A protein surface that mixes exposed nonpolar side chains with many carboxylates poses a double problem: a binder must shield the former from water without stranding the latter away from solvent or a polar partner. The helical face of the Bacillales DUF4303 domain-containing protein examined here was such a surface, and its partner was a 66-residue minibinder of two helices joined by a loop. All structures and binding outcomes described here were computed, and none was measured.

The target sequence was: MDALFAREKDEFLSCIETVKELESSDFETYSIVKHTETGEHYLRYFLSHINLSEGGRRDDYDHFLPLDSDDVLALMFGEQPYHFPDNWRSPYLRSGNDNRLIPFDPSENYDLEKEAAAELAMVERLELYKQQWMNAENLSAEEKEELTRQYFAELDKILKKAEE

The starting binder sequence was: SEEDARIEREIERAADRPAELLREFLRNAIESGASSRVVNRIRSFLERYLPDREHRAHKERLRRLQ

Here is the predicted structure of the unmutated complex.
């Protein structure tokens, strides 16, 4: 979809008007929305998580699936399933880093073996880092900072390799 | 049913093991009084990982449904 490109999240949201709320809970909302400048309709899946261990820090995830007019009508009358992720099979906009919405195509190539290997490597490194942190009592603050930098640089490599 | 929902949640938790470990380590670093540089590095990585993992899990889910 050529219309799906990365864009500023706050700017996009300022143009979003809710047409109908389909389902809502304390943490999840499904709604049909319209972009007031383009007239395009989307299925919006919003997920909010409050991390109490970090002083109530809020992690928000937004997803916008383009809808044609047949889809809008089917959703309005309850004739089409809409739950994430099973019913989201075409490209949509998702929350990214740095206040962005980023296109994502869930039908793109998926290498199960590569993804499983990356997950295993991540777990192994995180458990090792956790053990070394527990044993880092004698390290200076600067040494702990360097240890952390090195470990997360390695985790970044693992994450990037899975994307290839 | 409740049993089916519980089983599905357990499967999702298993697939999200790195996120579980990252959250645990972040909590431990904060509680142990680690420097803001250490805490922010863990938090920054977690903020990059969670969206990417969610979307990789989406691809995996659809593959299973095919």
């Amino acid at each position: 979809m050529d219309a799906l490109f990365a864009r500023e999240k706050d700017e996009f949201l300022s143009c979003i008007e809710t047409v109908k709320e389909l389902e809502s809970s304390d943490f999840e909302t499904y709604s049909i929305v319209k972009h007031t400048e383009t007239g395009e309709h989307y299925l919006r899946y919003f997920l909010s998580h409050i991390n109490l261990s970090e002083g109530g820090r809020r992690d928000d995830y937004d997803h916008f699936l383009p809808l044609d007019s047949d889809d809008v009508l089917a959703l309005m009358f309850g004739e089409q399933p809409y739950h994430f992720p099973d019913n989201w099979r075409s490209p949509y906009l998702r929350s990214g880093n740095d206040n962005r919405l980023i296109p994502f195509d869930p039908s793109e190539n998926y290498d199960l073996e590569k993804e499983a290997a990356a997950e295993l490597a991540m777990v192994e490194r995180l458990e090792l880092y956790k053990q070394q942190w527990m044993n880092a009592e004698n390290l200076s603050a600067e040494e702990k900072e360097e240890l952390t930098r090195q470990y997360f640089a390695e985790l970044d490599k693992i994450l990037k390799k899975a994307e290839e | 049913s409740e049993e089916d929902a519980r089983i599905e949640r357990e499967i999702e938790r298993a697939a999200d093991r790195p996120a579980e470990l990252l959250r645990e380590f972040l909590r431990n670093a904060i509680e142990s009084g680690a420097s803001s540089r250490v805490v922010n590095r863990i938090r920054s990585f977690l903020e990059r990982y969670l969206p990417d993992r969610e979307h990789r899990a989406h691809k995996e889910r659809l593959r299973r449904l095919q």

Each variant was compared with the parent sequence, meaning the best design up to that point, and its substitutions were carried forward only if they brought a predicted gain.

The variant A15L+A34I was predicted to bind far worse than the starting design. Binder A15, in helix 1, had only grazed target E119, while A34, in the loop, had rested against target W133. The variant could not be placed reliably on the target. Larger side chains may have crowded these positions, but neither substitution was tested alone.

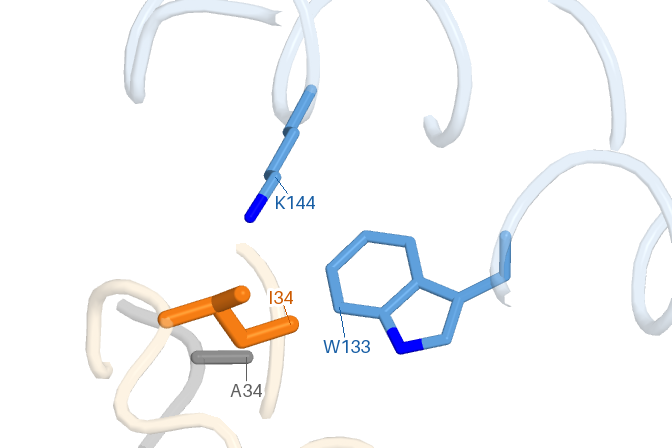
A34I laid onto the earlier pose near target W133 and K144, with the old side chain in gray, the new one in orange and target residues in blue. The close-ups each come from a single predicted structure, whose polar contacts are dashed; only those that persist from model to model count as bonds in the text.

F45Y gave a predicted loss. In helix 2, binder F45 had lain against target M122, F152, L155, D156 and L159, a largely nonpolar patch. Tyrosine adds only a hydroxyl, which is costly to bury without a hydrogen-bond partner. That was a plausible cause, although no dependable model of the new complex emerged.

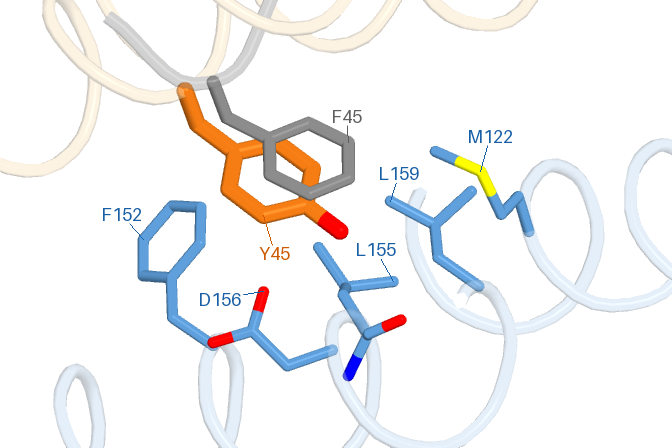
F45Y among target M122, F152, L155, D156 and L159.

H58F+R61F left predicted binding about the same. Late in helix 2, binder H58 had hydrogen-bonded to target Y92 and the backbone of P85 and W88, and binder R61 had formed a salt bridge with target D86. In a shifted pose, F58 merely brushed target H63 and F61 found no stable partner. The original contacts therefore seemed dispensable, or were compensated by the shift.

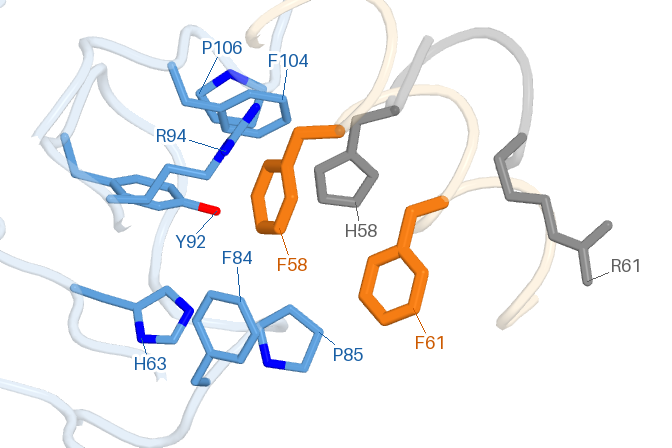
H58F+R61F with target H63, F84, P85, Y92, R94, F104 and P106.

A large predicted loss followed from R53M+E54Q, also in helix 2. Binder R53 had made no lasting contact, whereas binder E54 had hydrogen-bonded to target H63 and touched target F84. Removing the charges may have disturbed that bond or the helix itself, but the variant had no trustworthy pose from which to judge.

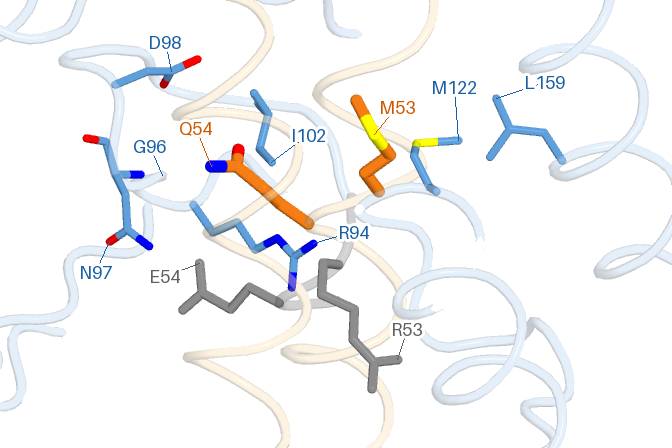
R53M+E54Q with target R94, G96, N97, D98, I102, M122 and L159.

P18V was predicted to bind far better and became the parent sequence. In helix 1, the proline had contacted target E119, M122 and V123; valine kept M122 and V123 and exchanged the acidic E119 for the nonpolar L126. Binder D4 and I7 also settled against target L112, although binder A34 left target W133. Valine probably suited this hydrophobic patch better, and by restoring the backbone amide hydrogen that proline lacks, it may also have steadied the helix.

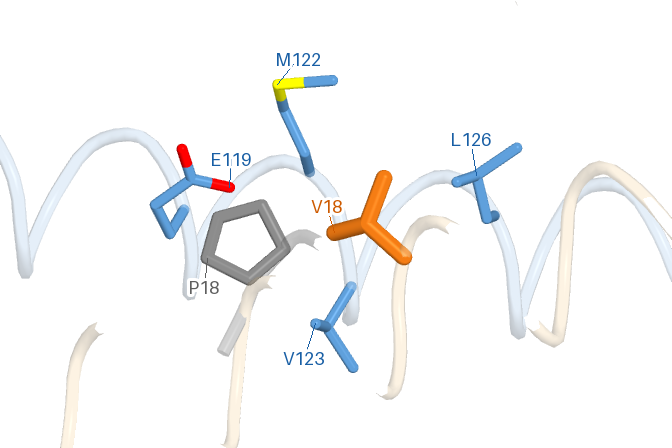
P18V beside target E119, M122, V123 and L126.

On this new background, E8M+R41F produced a predicted loss. Binder E8, in helix 1, had leaned on target L112, a contact that methionine did not maintain. In helix 2, binder R41 had stretched across target T148, R149 and F152, whereas phenylalanine reached only R149. Packing thinned at both sites, so the loss could not be assigned to either one.

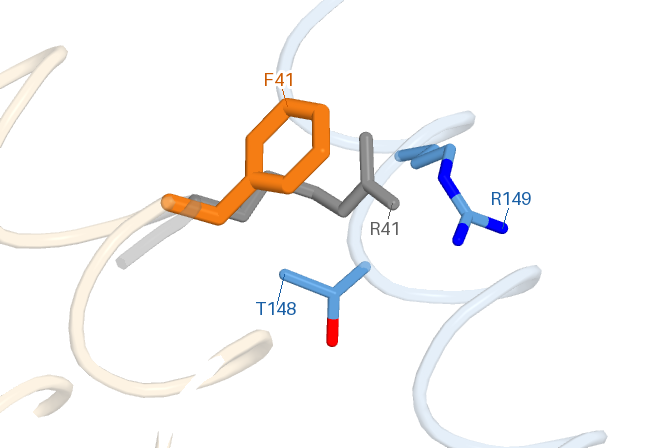
R41F near target T148 and R149, with the old binder laid onto the new pose.

E24H+P51E made no appreciable difference to predicted binding. Histidine in helix 1 gave up the salt bridge between binder E24 and target K130, while glutamate in helix 2 formed one with target R100, where proline had only skimmed target R94 and N97. The changes may have offset each other, or each may have mattered little.

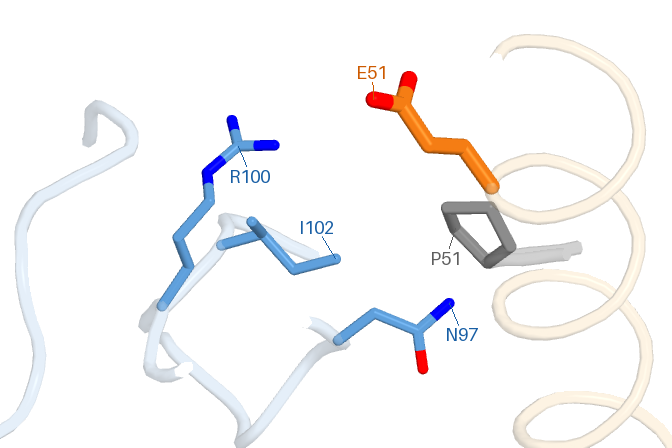
P51E with target N97, R100 and I102.

E54Y was predicted to bind worse. In the parent sequence, binder E54 now hydrogen-bonded to target N97; tyrosine lost that bond and made only glancing contact with target H63. Binder R56 also ceased to pack against target E115. A carboxylate thus appeared to suit this position better than a bulky ring, consistent with the earlier result for R53M+E54Q.

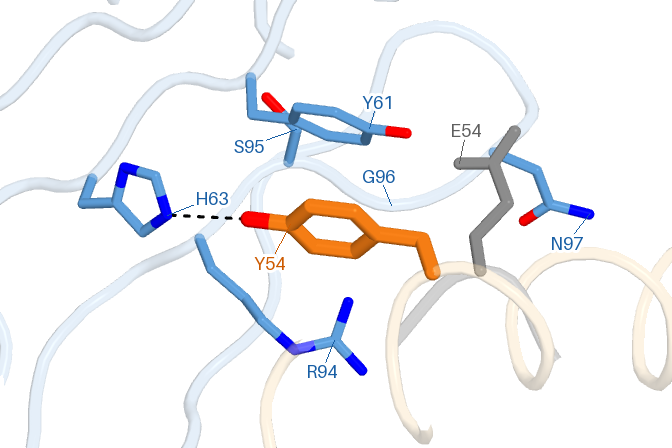
E54Y with target Y61, H63, R94, S95, G96 and N97.

H55R+E60R brought a predicted gain, and both helix 2 substitutions joined P18V in the parent sequence. Binder H55 had engaged target R94 and F104, whereas R55 only approached target E163. Binder E60 had no persistent contact in the preceding parent, but R60 lay against target L112 and formed a salt bridge with target E115. Reversing the charge beside this acidic residue was a likely benefit, though the contribution of each substitution was not isolated.

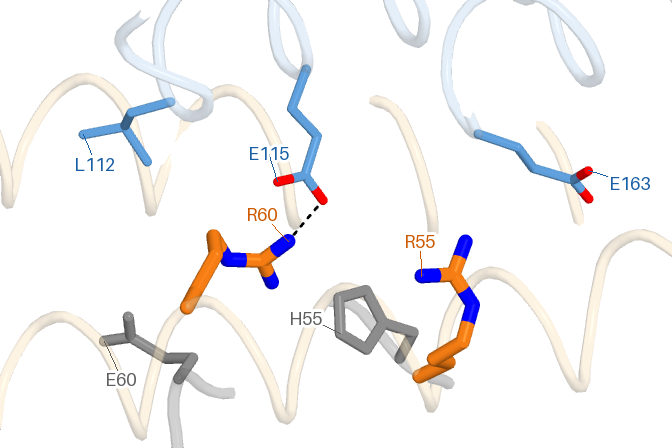
H55R+E60R with target L112, E115 and E163, the old binder laid onto the new pose.

With R13L+L22Y, both in helix 1, the predicted loss was large. Position 13 made no sustained contact with either side chain. Binder L22 had sat against target L126 and F152, and tyrosine kept these while adding target Y151 and L155. More contact was evidently no guarantee of a better fit. The larger, more polar ring may have strained the nonpolar core, or an exposed leucine at position 13 may have been unfavorable.

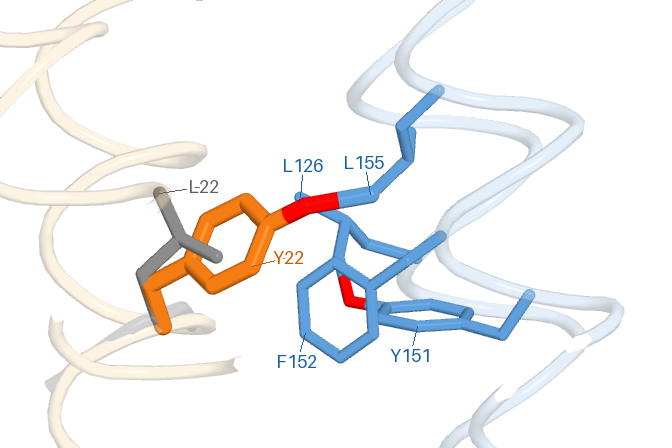
L22Y among target L126, Y151, F152 and L155, with the old binder laid onto the new pose.

E10W was predicted to bind worse than the parent sequence. Neither side chain at this helix 1 position held on to the target, so direct contacts did not explain the result. Elsewhere, binder E8 left target L112, and binder F25 moved from target L126 and Y129 to W133 and Y151, suggesting an indirect effect on how the helix was seated.

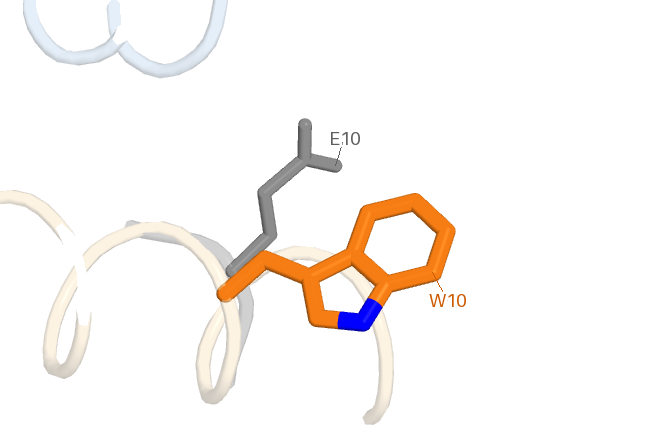
E10W, with the old binder laid onto the new pose and no target residue close enough to draw.

Predicted binding was essentially unchanged by R6E+R27Y. Both helix 1 positions lacked a regular partner on the target before and after substitution, which probably explained why a charge reversal and a new aromatic ring were tolerated together.

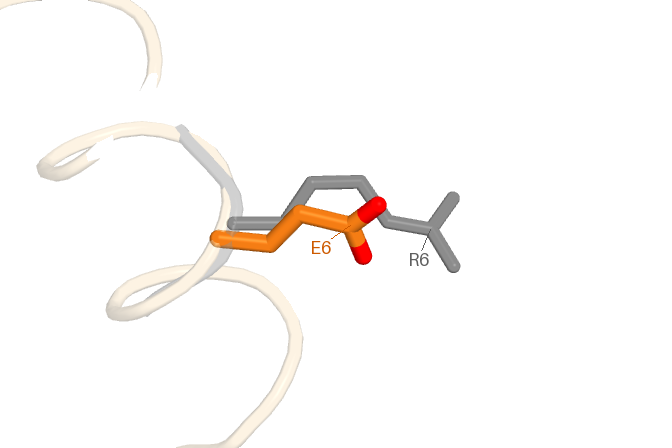
R6E, with the old binder laid onto the new pose and no target residue within drawing range.

F25M+R41F gave neither a predicted gain nor a predicted loss. Methionine preserved the contacts of binder F25 with target L126, Y129 and K130, suggesting that a flexible nonpolar chain could stand in for the ring. Binder F41 kept target T148 and R149 but lost F152, while binder A34 regained target W133. R41F was thus tolerable here, although both the background and the accompanying substitution differed from those of E8M+R41F.

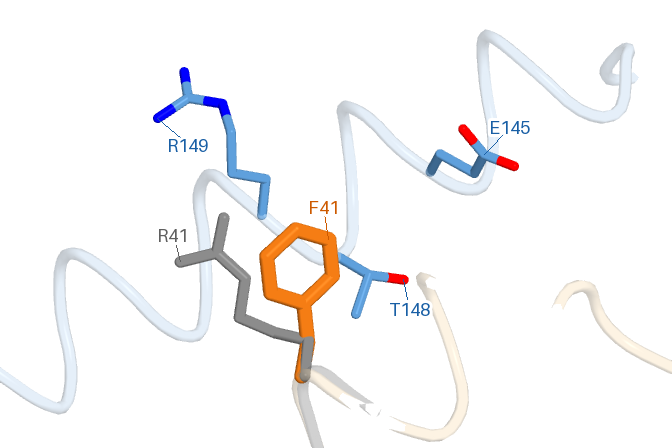
R41F near target E145, T148 and R149, with the old binder laid onto the new pose.

Y49F was predicted to bind about as well as the parent sequence. Removing the hydroxyl from this helix 2 residue abolished its hydrogen bond and packing with target E119, while the ring stayed against target M122. Binder R41 meanwhile traded contact with target R149 for a salt bridge to target D156. The hydrogen bond appeared to be either minor or replaceable.

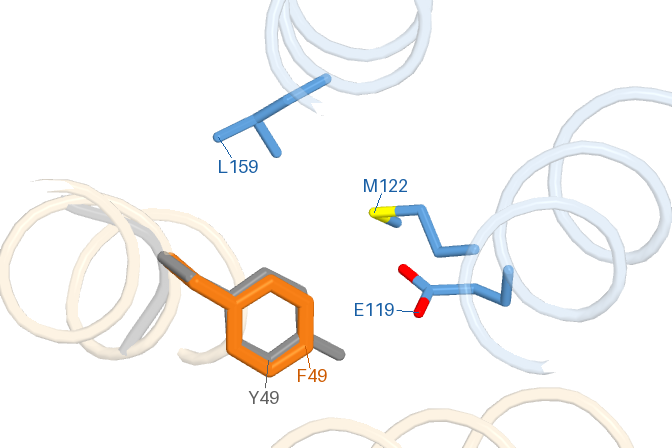
Y49F with target E119, M122 and L159, the old binder laid onto the new pose.

For R37N, the prediction was again level with the parent sequence. Early in helix 2, binder R37 had formed a salt bridge with target E145, and asparagine stayed against the same residue through a hydrogen bond. A neutral donor apparently served this carboxylate about as well as a positive charge.

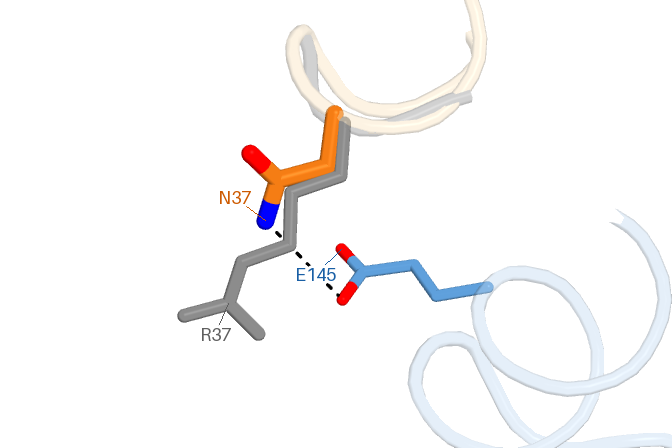
R37N beside target E145, with the old binder laid onto the new pose.

D4M+R37Y had little effect on predicted binding. Methionine, early in helix 1, touched target L112 as aspartate had. Tyrosine lost the salt bridge to target E145 but lay against both E145 and R149, and binder R41 gained a salt bridge with target D156. Together with R37N, this suggested that position 37 accepted quite different side chains.

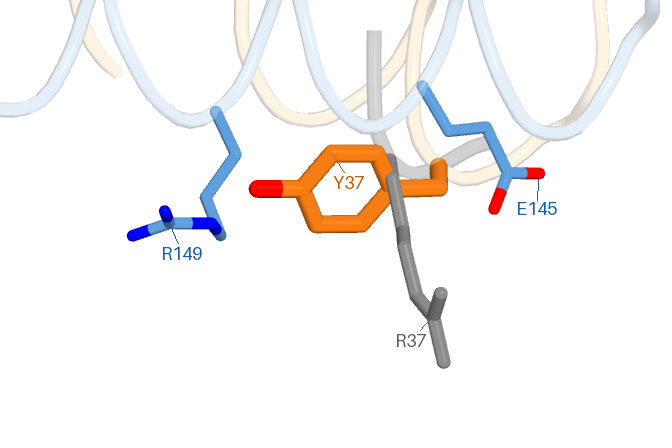
R37Y beside target E145 and R149.

The best design overall carried P18V+H55R+E60R and was predicted to bind far better than the starting design, with a confidently modelled interface. Its sequence was: SEEDARIEREIERAADRVAELLREFLRNAIESGASSRVVNRIRSFLERYLPDRERRAHKRRLRRLQ

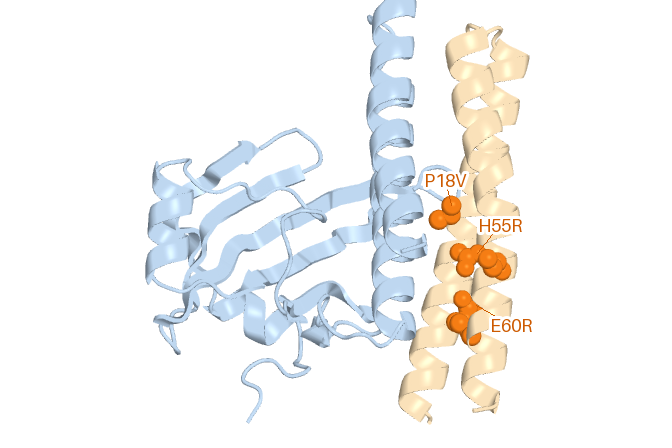
The whole final complex, with the target in pale blue, the binder in pale orange and the side chains that differ from the start as orange spheres.

Taken together, the predictions favored a nonpolar core supplied by both binder helices. Binder V18, L21, L22 and F25 covered the target surface around M122, V123, L126 and Y129, while binder I42, F45 and Y49 extended the cover across target F152, L155, L159 and M122. Valine in place of proline at position 18 was the clearest single preference. At the rim, the preferred design set binder arginines against target acids: R17 with E127, R48 with D156, R56 with E115 and E119, and R60, introduced together with R55, with E115. Binder position 37 tolerated varied chemistry, position 49 accepted either phenylalanine or tyrosine, and methionine could serve at position 25 alongside R41F.

The predictions disfavored tyrosine at binder positions 45 and 54 and tryptophan at position 10. With less certainty, because the substitutions came in pairs, they also argued against enlarging A15, A34 or L22 and against neutralizing R53 and E54. In the models, this target was best served by closely fitting hydrophobic side chains at the center, without added bulk or buried hydroxyls, and by positive or hydrogen-bonding partners along its acidic edge.